User: The target is a bacterial dienelactone hydrolase domain-containing protein: MLAADARIDPTRIAAQGHSRGGSAVLMAAVRAFADPIVGDLALAGVYAAYPWCGQQFLHPHVGGTVVRAIIGDRDEWCSVMAVQAQIRAMALTGADATIRVVPGAHHSFDRHEPVHPEPEARVSPNAPIEFLADDGSMIDPYTGVADPARTDLDQFRTAFRAGFAVVGAHLGGADDQPEVFRADMLDFHARALGR

The starting nanobody, numbered sequentially along its chain, is: EVQLVESGGGLVQPGGSLRLSCAASGFSVFMATIAWFRQAPGKEREGVSGIVTVLSYTYYADSVKGRFTISSDNAKNTVYLQMNSLRPEDTAVYYCARGPGIKVISLEPENFPYWGKGTLVTVSS

In silico complex, binder last:
Amino acid sequence: MLAADARIDPTRIAAQGHSRGGSAVLMAAVRAFADPIVGDLALAGVYAAYPWCGQQFLHPHVGGTVVRAIIGDRDEWCSVMAVQAQIRAMALTGADATIRVVPGAHHSFDRHEPVHPEPEARVSPNAPIEFLADDGSMIDPYTGVADPARTDLDQFRTAFRAGFAVVGAHLGGADDQPEVFRADMLDFHARALGR
Amino acid sequence: EVQLVESGGGLVQPGGSLRLSCAASGFSVFMATIAWFRQAPGKEREGVSGIVTVLSYTYYADSVKGRFTISSDNAKNTVYLQMNSLRPEDTAVYYCARGPGIKVISLEPENFPYWGKGTLVTVSS
């Protein structure tokens, strides 16, 4: 949307998202998904806070967009290992893509509210990742073929039936974690926009 | 099972407004491309608007640009079509459709594998 407005230069914009919004900004950087909308234009940067990376990309090229993710090693909602894999895959394509792992931090550690349980949360942090083909369809993990009928709910059901679902999770911040987050975020935006 | 249920159709005077809803089940609209189509009596089904929800990207047929707005409410798993400045030529059965992925999809009926049953919009004085 923003890139379609002639008054906005997307090379001067850094996008940020948290959790599933983190998934969205990472996808917005991937050329297979961005090119049909904005052509060869690219965001200056994307900052993904504890993004859900249970879906990754067959071709994770991000062009000139600078990418950074941040996540706590105690995150029960989103997998640290999945985020590391996604960011590393982007870096291996030649992108400036980095990750910060904050020791001791839970999901939403940027908030000043203390770490607390969400006993009704349904999470699957150890579930296998799945991949999106360039047309946005999910690649079936058993056949290896893109399946336009497979949905995110099918992915969740598969993980549930295989025993990866966990009920209950924690979120919130502790100590100086909100300040660590803010400093990292501001430093990234300054770097991506001021390069 | 993928299901799409349209609602909100009815009779409206020229110049009036109407909002259509497409309630989805079996998938998350956030992770989908959703489109509206319409079929006027004696005509072929034609594309109206599409949305790639996760990317917040919307697109429109030339005939409705500036008058119609597609949007979504992820909490309700629902996509909307706000139709303003309605004209008699907007009279049609309106259909909601889901694409095969989360990419921009040309608004040709053969590109969309999942369809609702439609809701009738009549613009008449």
């Amino acid at each position: 949307m923003l890139a379609a407005d002639a008054r906005i230069d997307p090379t001067r914009i850094a996008a940020q998202g948290h959790s599933r919004g983190g998934s969205a900004v990472l996808m917005a950087a991937v050329r297979a998904f961005a090119d049909p909308i904005v052509g060869d234009l690219a965001l200056a940067g994307v900052y993904a806070a504890y993004p859900w990376c249970g879906q990754q990309f067959l071709h994770p090229h991000v062009g000139g967009t600078v990418v950074r993710a941040i996540i706590g090693d105690r995150d029960e909602w989103c997998s640290v290992m999945a985020v590391q894999a996604q960011i590393r895959a982007m870096a291996l394509t030649g992108a400036d893509a980095t990750i910060r792992v904050v020791p001791g931090a839970h999901h939403s550690f940027d908030r000043h509210e203390p770490v607390h349980p969400e006993p009704e949360a349904r999470v699957s942090p150890n579930a296998p990742i799945e991949f999106l083909a360039d047309d946005g369809s999910m690649i079936d993990p058993y056949t290896g073929v893109a399946d336009p009928a497979r949905t995110d709910l099918d992915q969740f059901r598969t993980a549930f039936r295989a025993g990866f679902a966990v009920v209950g999770a924690h979120l919130g911040g502790a100590d100086d974690q909100p300040e660590v987050f803010r400093a990292d975020m501001l430093d990234f935006h300054a770097r991506a926009l001021g390069r | 099972e993928v299901q799409l249920v349209e609602s909100g159709g009815g009779l409206v005077q020229p110049g009036g407004s109407l909002r259509l809803s497409c309630a989805a089940s079996g998938f998350s609209v956030f992770m989908a491309t959703i489109a509206w189509f319409r079929q006027a009596p004696g005509k072929e089904r034609e594309g109206v608007s599409g949305i790639v929800t996760v990317l917040s990207y919307t697109y429109y047929a030339d005939s409705v640009k500036g008058r119609f707005t597609i949007s979504s409410d992820n909490a309700k798993n629902t996509v909307y079509l706000q139709m303003n400045s309605l004209r008699p030529e907007d009279t049609a059965v309106y259909y909601c459709a889901r694409g095969p992925g989360i990419k921009v999809i040309s608004l040709e009926p053969e590109n969309f594998p999942y369809w609702g049953k439609g809701t009738l919009v009549t613009v008449s004085s």

Reply: All structures and effects of substitutions here are computational predictions, not measurements.

User: The binder's S28, in CDR1, makes a backbone hydrogen bond to target D152. Is S28T tolerated without loss of affinity?

Reply: Yes, predicted affinity is about unchanged. Threonine keeps the backbone bond and adds another hydrogen bond to D152, with no clear benefit. The starting design remains the current lead.

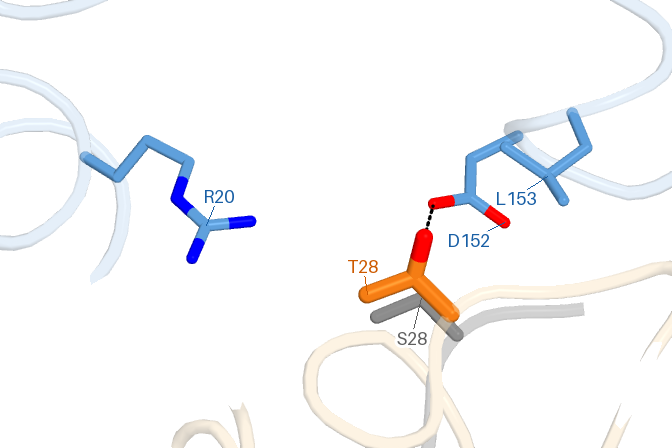
S28T near target R20, D152 and L153, with the old side chain gray, the new one orange and target residues blue. Here and below, any dashes link polar atoms that lie close in one sampled model; the discussion ignores those that don't recur across predictions.

User: In CDR3, P100 rests against target P148. Does P100G outperform the current lead?

Reply: Yes, it is predicted to bind better. Glycine only grazes target S137 and P148, but binder R98 now meets target T151, and binder K103 and Y114 hydrogen-bond to the target backbone at D134 and A149, respectively. Binder G26 loses its bond to T151. Removing the rigid proline may let the loop settle more favorably. P100G is carried forward.

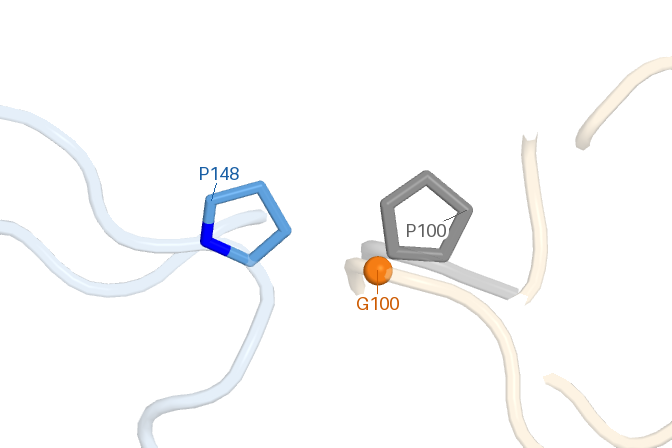
P100G beside target P148.

User: S56, in CDR2, has no consistent contact with the target. Good or bad for binding: S56G?

Reply: Neither, by the predictions. Glycine brushes target M1, and binder L55 loses contact with target M27. The serine side chain seems dispensable in this background, and the current lead stays.

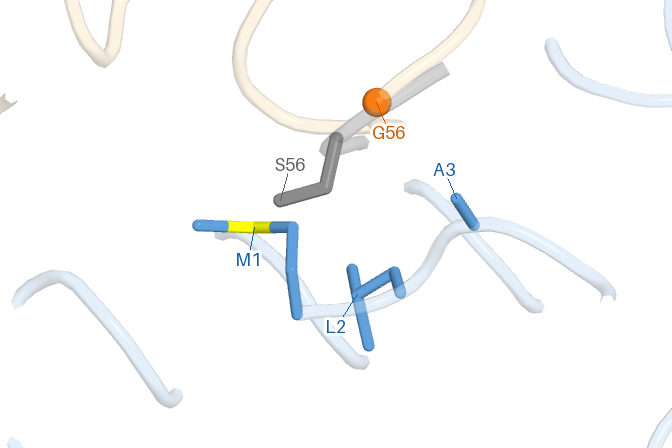
S56G near target M1, L2 and A3.

User: M31, in CDR1, lightly touches target Q55 and D152. Can you tell me whether M31N damages the interface?

Reply: Yes, predicted binding suffers badly, and the binder can no longer be placed with confidence. Such light contacts hardly explain the loss, though a shorter, polar side chain may suit this spot poorly.

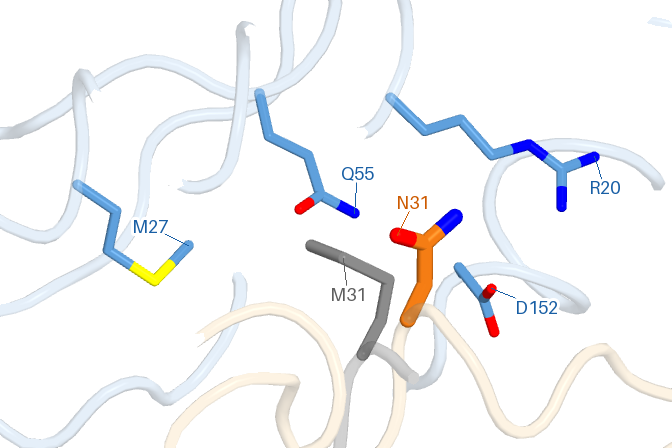
M31N among target R20, M27, Q55 and D152.

User: F27, also in CDR1, lies against target T151. Would F27R be a stronger or a weaker candidate?

Reply: Much weaker, the prediction suggests, with no reliable binding arrangement. Trading an aromatic ring for a flexible, charged chain probably removes nonpolar packing and may unsettle CDR1.

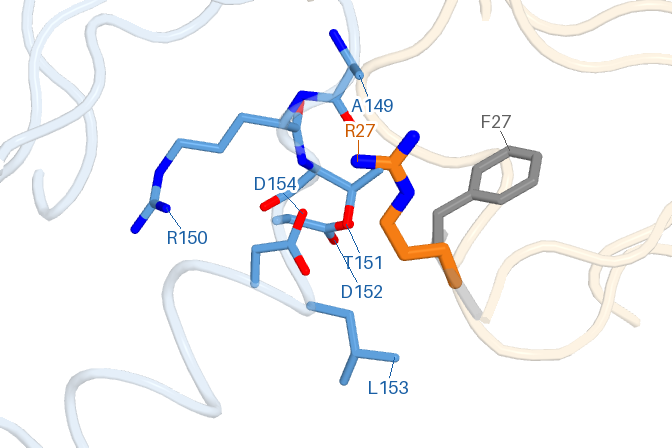
F27R laid onto the earlier design's pose, beside target residues A149 through D154.

User: Binder S28 now has both a backbone bond and a further hydrogen bond to target D152, while G99 in CDR3 skims target P148. Is S28T/G99A expected to keep, gain or lose binding?

Reply: It is expected to gain. T28 keeps those bonds and also presses against D152, while A99 has no steady partner. Binder G26 regains its bond to target T151, and binder S56 bonds backbone to backbone with target M1. Binder R98 and I102 lose their packing on target T151 and L132, respectively.

Threonine's extra methyl may improve the fit, and alanine may steady CDR3. S28T alone was neutral in an earlier background and G99A is not isolated, so neither gets sole credit. Both join the current lead.

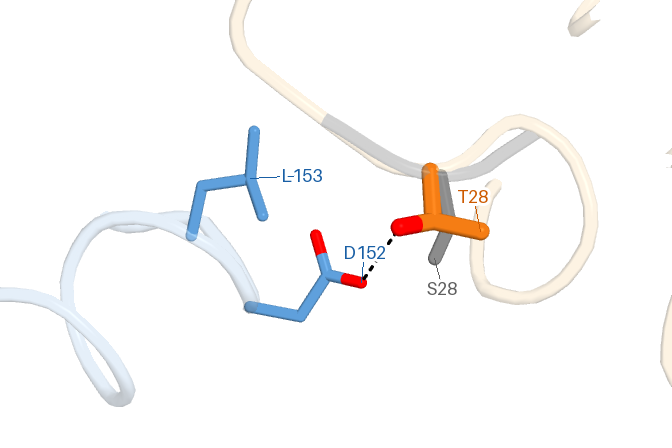
S28T beside target D152 and L153.

User: Binder G100 makes only glancing contact with target S137 and P148. Is the reversal G100P tolerated without loss of affinity?

Reply: No, predicted affinity falls, even though proline sits against P148 again. Glycine is preferred in both backgrounds, suggesting that backbone freedom matters more here than that contact.

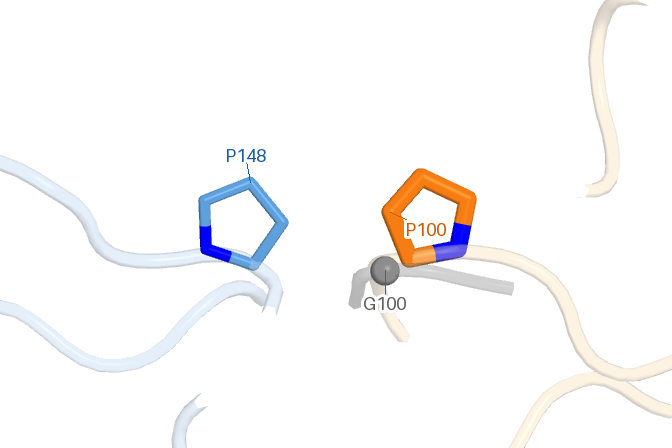
G100P beside target P148.

User: Binder M31 sits just within reach of target R20, Q55 and D152. Does M31K outperform the current lead?

Reply: No, it is predicted to underperform by a wide margin, and no trustworthy pose emerges. Lysine could in principle pair with D152, but R20 is positively charged too. Since asparagine also fares badly, the position probably needs methionine's nonpolar character.

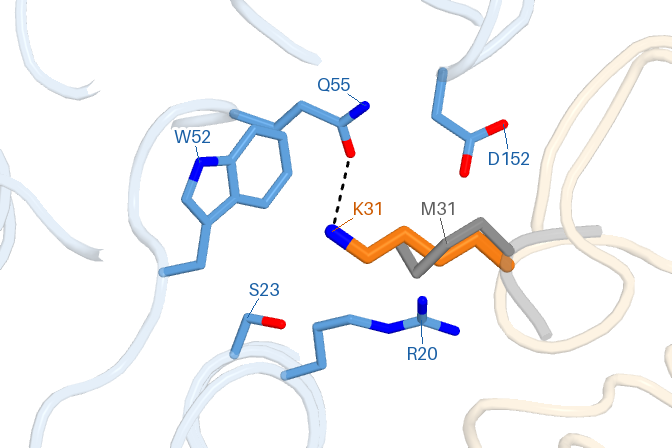
M31K among target R20, S23, W52, Q55 and D152.

User: Binder T28 hydrogen-bonds and packs with target D152, and V104 in CDR3 leans on target I37. Good or bad for binding: T28M/V104S?

Reply: Very bad, as modelled. M28 touches target R20 and D152 without the hydrogen bonds, and S104 has no lasting contact. Binder V52 and I105 reach I37 and binder F30 reaches target A24, while binder L55 leaves target M27. Lost hydrogen bonding, lost nonpolar packing or both could be responsible.

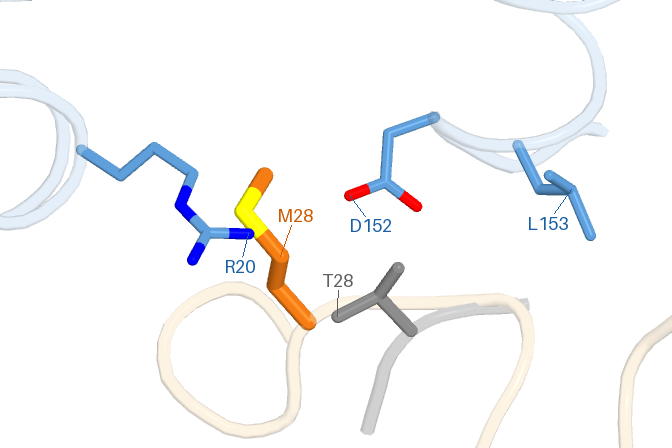
T28M near target R20, D152 and L153.

User: I102, in CDR3, contacts target M27 and shares a backbone hydrogen bond with target G136. Does I102F damage the interface?

Reply: No, it is predicted to benefit binding. The ring nestles against target F33, L132 and G136, and the backbone bond shifts to target D135. Binder M31 replaces binder V54 against M27, while binder F30 and L55 pick up target A24 and F33, respectively. The larger aromatic side chain probably fills this mostly nonpolar patch better. I102F joins the current lead.

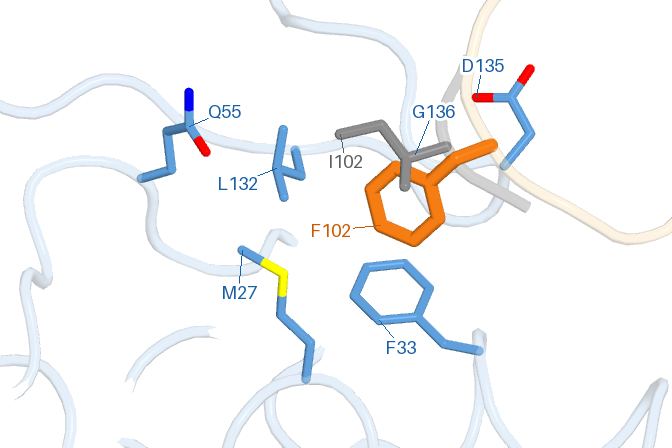
I102F among target M27, F33, L132, D135 and G136.

User: Binder S56 has its backbone bond to target M1, and F102 has the contacts just described. Would S56G/F102L be a stronger or a weaker candidate?

Reply: Weaker, according to the prediction. G56 only brushes M1. L102 returns to the isoleucine pattern, touching target M27 and bonding to G136, and the neighboring contacts gained with phenylalanine disappear. Losing the ring is a plausible cause, but the earlier neutral result for S56G predates the M1 bond, so either substitution may contribute.

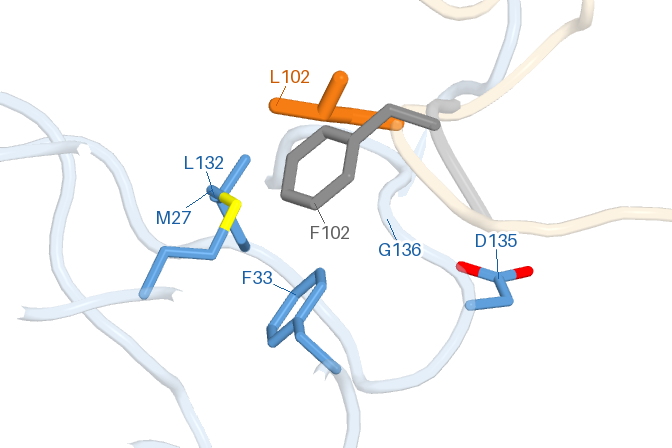
F102L among target M27, F33, L132, D135 and G136.

User: F30, in CDR1, lies against target R20 and A24. Is F30M expected to keep, gain or lose binding?

Reply: It is expected to lose a great deal, with no dependable placement on the target. Methionine is nonpolar too, so the ring's flat shape may be what counts, as aromatic faces often pack well against arginine.

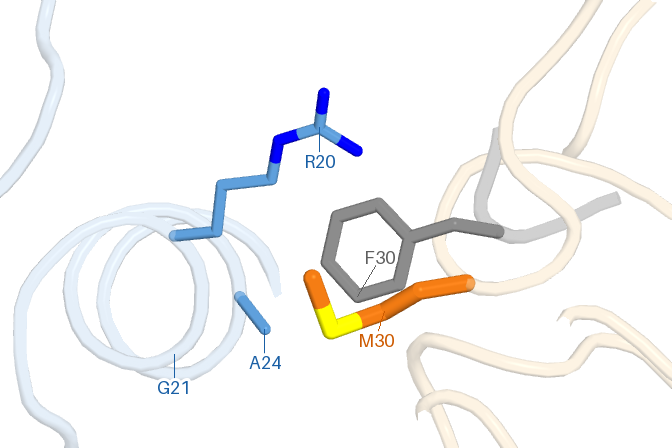
F30M near target R20, G21 and A24.

User: Its CDR1 neighbor V29 makes no steady target contact. Is V29T tolerated without loss of affinity?

Reply: No, predicted affinity drops sharply, although threonine makes no steady contact either. Binder M31, L55 and V104 lose target D152, M27 and I37, respectively, while binder V54 gains M27 and binder K103 gains target F33. The effect looks indirect: valine may support CDR1 from within, where a hydroxyl would fit poorly.

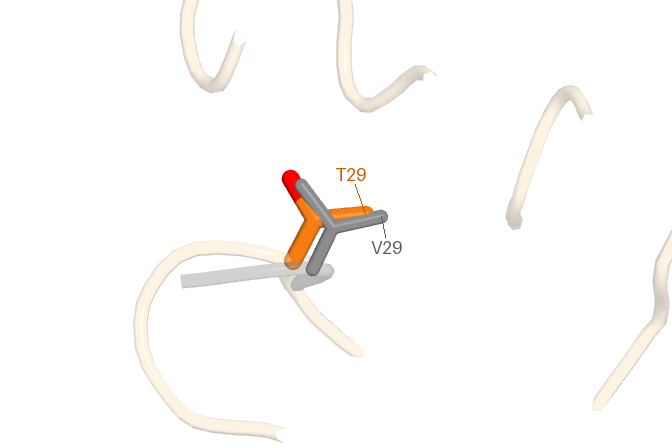
V29T, with no target residue close enough to be drawn.

User: R98, at the base of CDR3, grazes target P148, R150 and T151. Does R98L outperform the current lead?

Reply: No, its computed binding is far worse. Leucine retains only a faint touch on T151. Binder T28 stops packing on target D152 and binder L55 leaves target F33. The backbone bond of binder F102 moves from target D135 to G136, and binder V54 and V104 gain target M27 and D135. Arginine's length or charge may help position the loops.

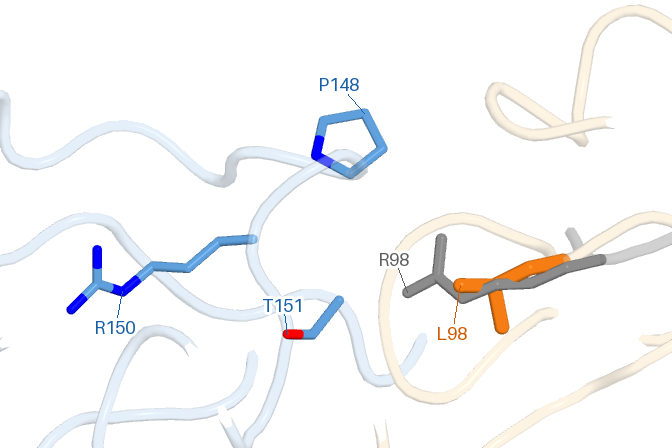
R98L near target P148, R150 and T151.

User: K103, in CDR3, rests on target D135 and bonds to it backbone to backbone. Good or bad for binding: K103H?

Reply: Good, by the predictions. Histidine keeps both interactions, packs against target F33 and P36, and hydrogen-bonds to the F33 backbone. Binder F102 adds a backbone bond to target G136, and binder V54 and I105 gain target M27 and I37. Binder F30, M31 and L55 give up target A24, D152 and F33, respectively. A compact ring that can hydrogen-bond seems well suited to bridging the target's helix and loop. K103H is carried forward.

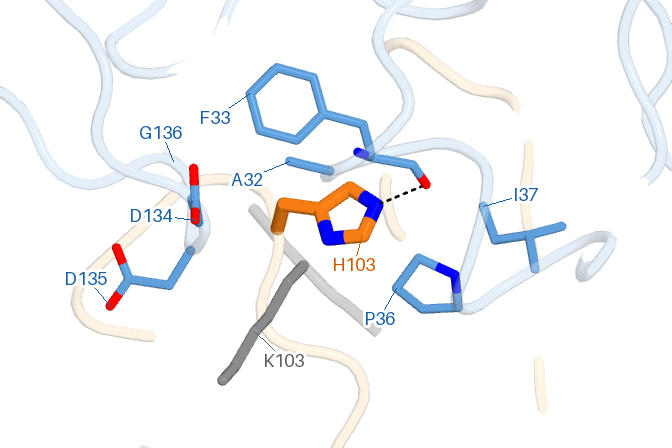
K103H among target F33, P36, I37, D134 and D135.

User: Binder F30 now rests on target R20 alone. Can you tell me whether F30L damages the interface?

Reply: Yes, modelled binding suffers greatly. Leucine contacts target A24 instead of R20. Binder T28 loses its packing on target D152, L55 its contact with target M27, and F102 its bond to target D135. New contacts with target I37 and D134 do not compensate. As with methionine, nonpolar character without the ring appears insufficient.

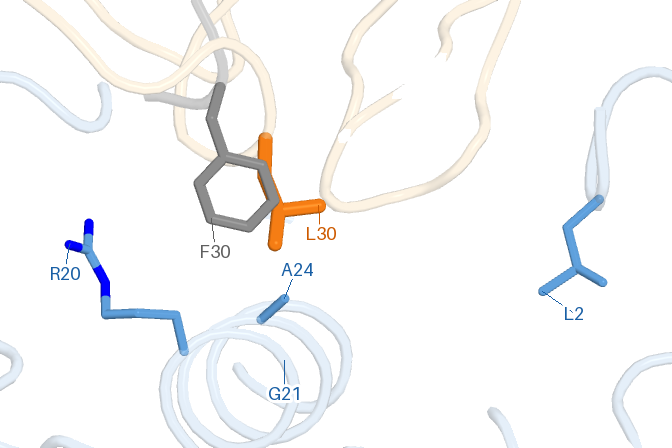
F30L near target L2, R20, G21 and A24.

User: Which design is best overall?

Reply: The one carrying S28T/G99A/P100G/I102F/K103H, which is predicted to bind far better than the start and has a confidently modelled interface: EVQLVESGGGLVQPGGSLRLSCAASGFTVFMATIAWFRQAPGKEREGVSGIVTVLSYTYYADSVKGRFTISSDNAKNTVYLQMNSLRPEDTAVYYCARAGGFHVISLEPENFPYWGKGTLVTVSS

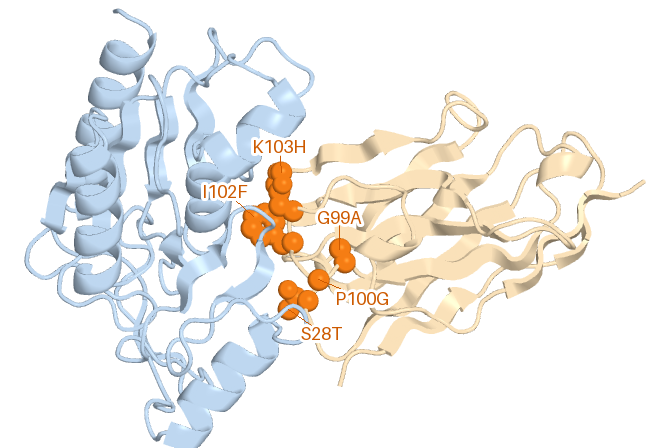
The whole final complex, with the target pale blue, the binder pale orange and side chains that differ from the start as orange spheres.

User: What does this target want from a binder?

Reply: The predictions favor a CDR1 that hydrogen-bonds to target T151 and D152 through G26 and a small hydroxyl-bearing residue at 28. Around these they favor aromatic F27 against T151, aromatic F30 against target R20, and nonpolar M31 against target M27. In CDR2, V54, L55 and Y57 cover the target's nonpolar A24, M27, A28 and I37, though no variant tests them.

In CDR3, they favor flexible G100, an aromatic ring at 102 against target F33 and L132, and histidine at 103 spanning target F33, P36 and D135. Backbone bonds to target D135 and G136 accompany this packing.

They disfavor binder substitutions that remove the rings at 27 or 30, put polar or charged residues at 31, or restore proline at 100. V29 and R98 are also best kept, since residues with little direct contact can still be crucial to predicted binding.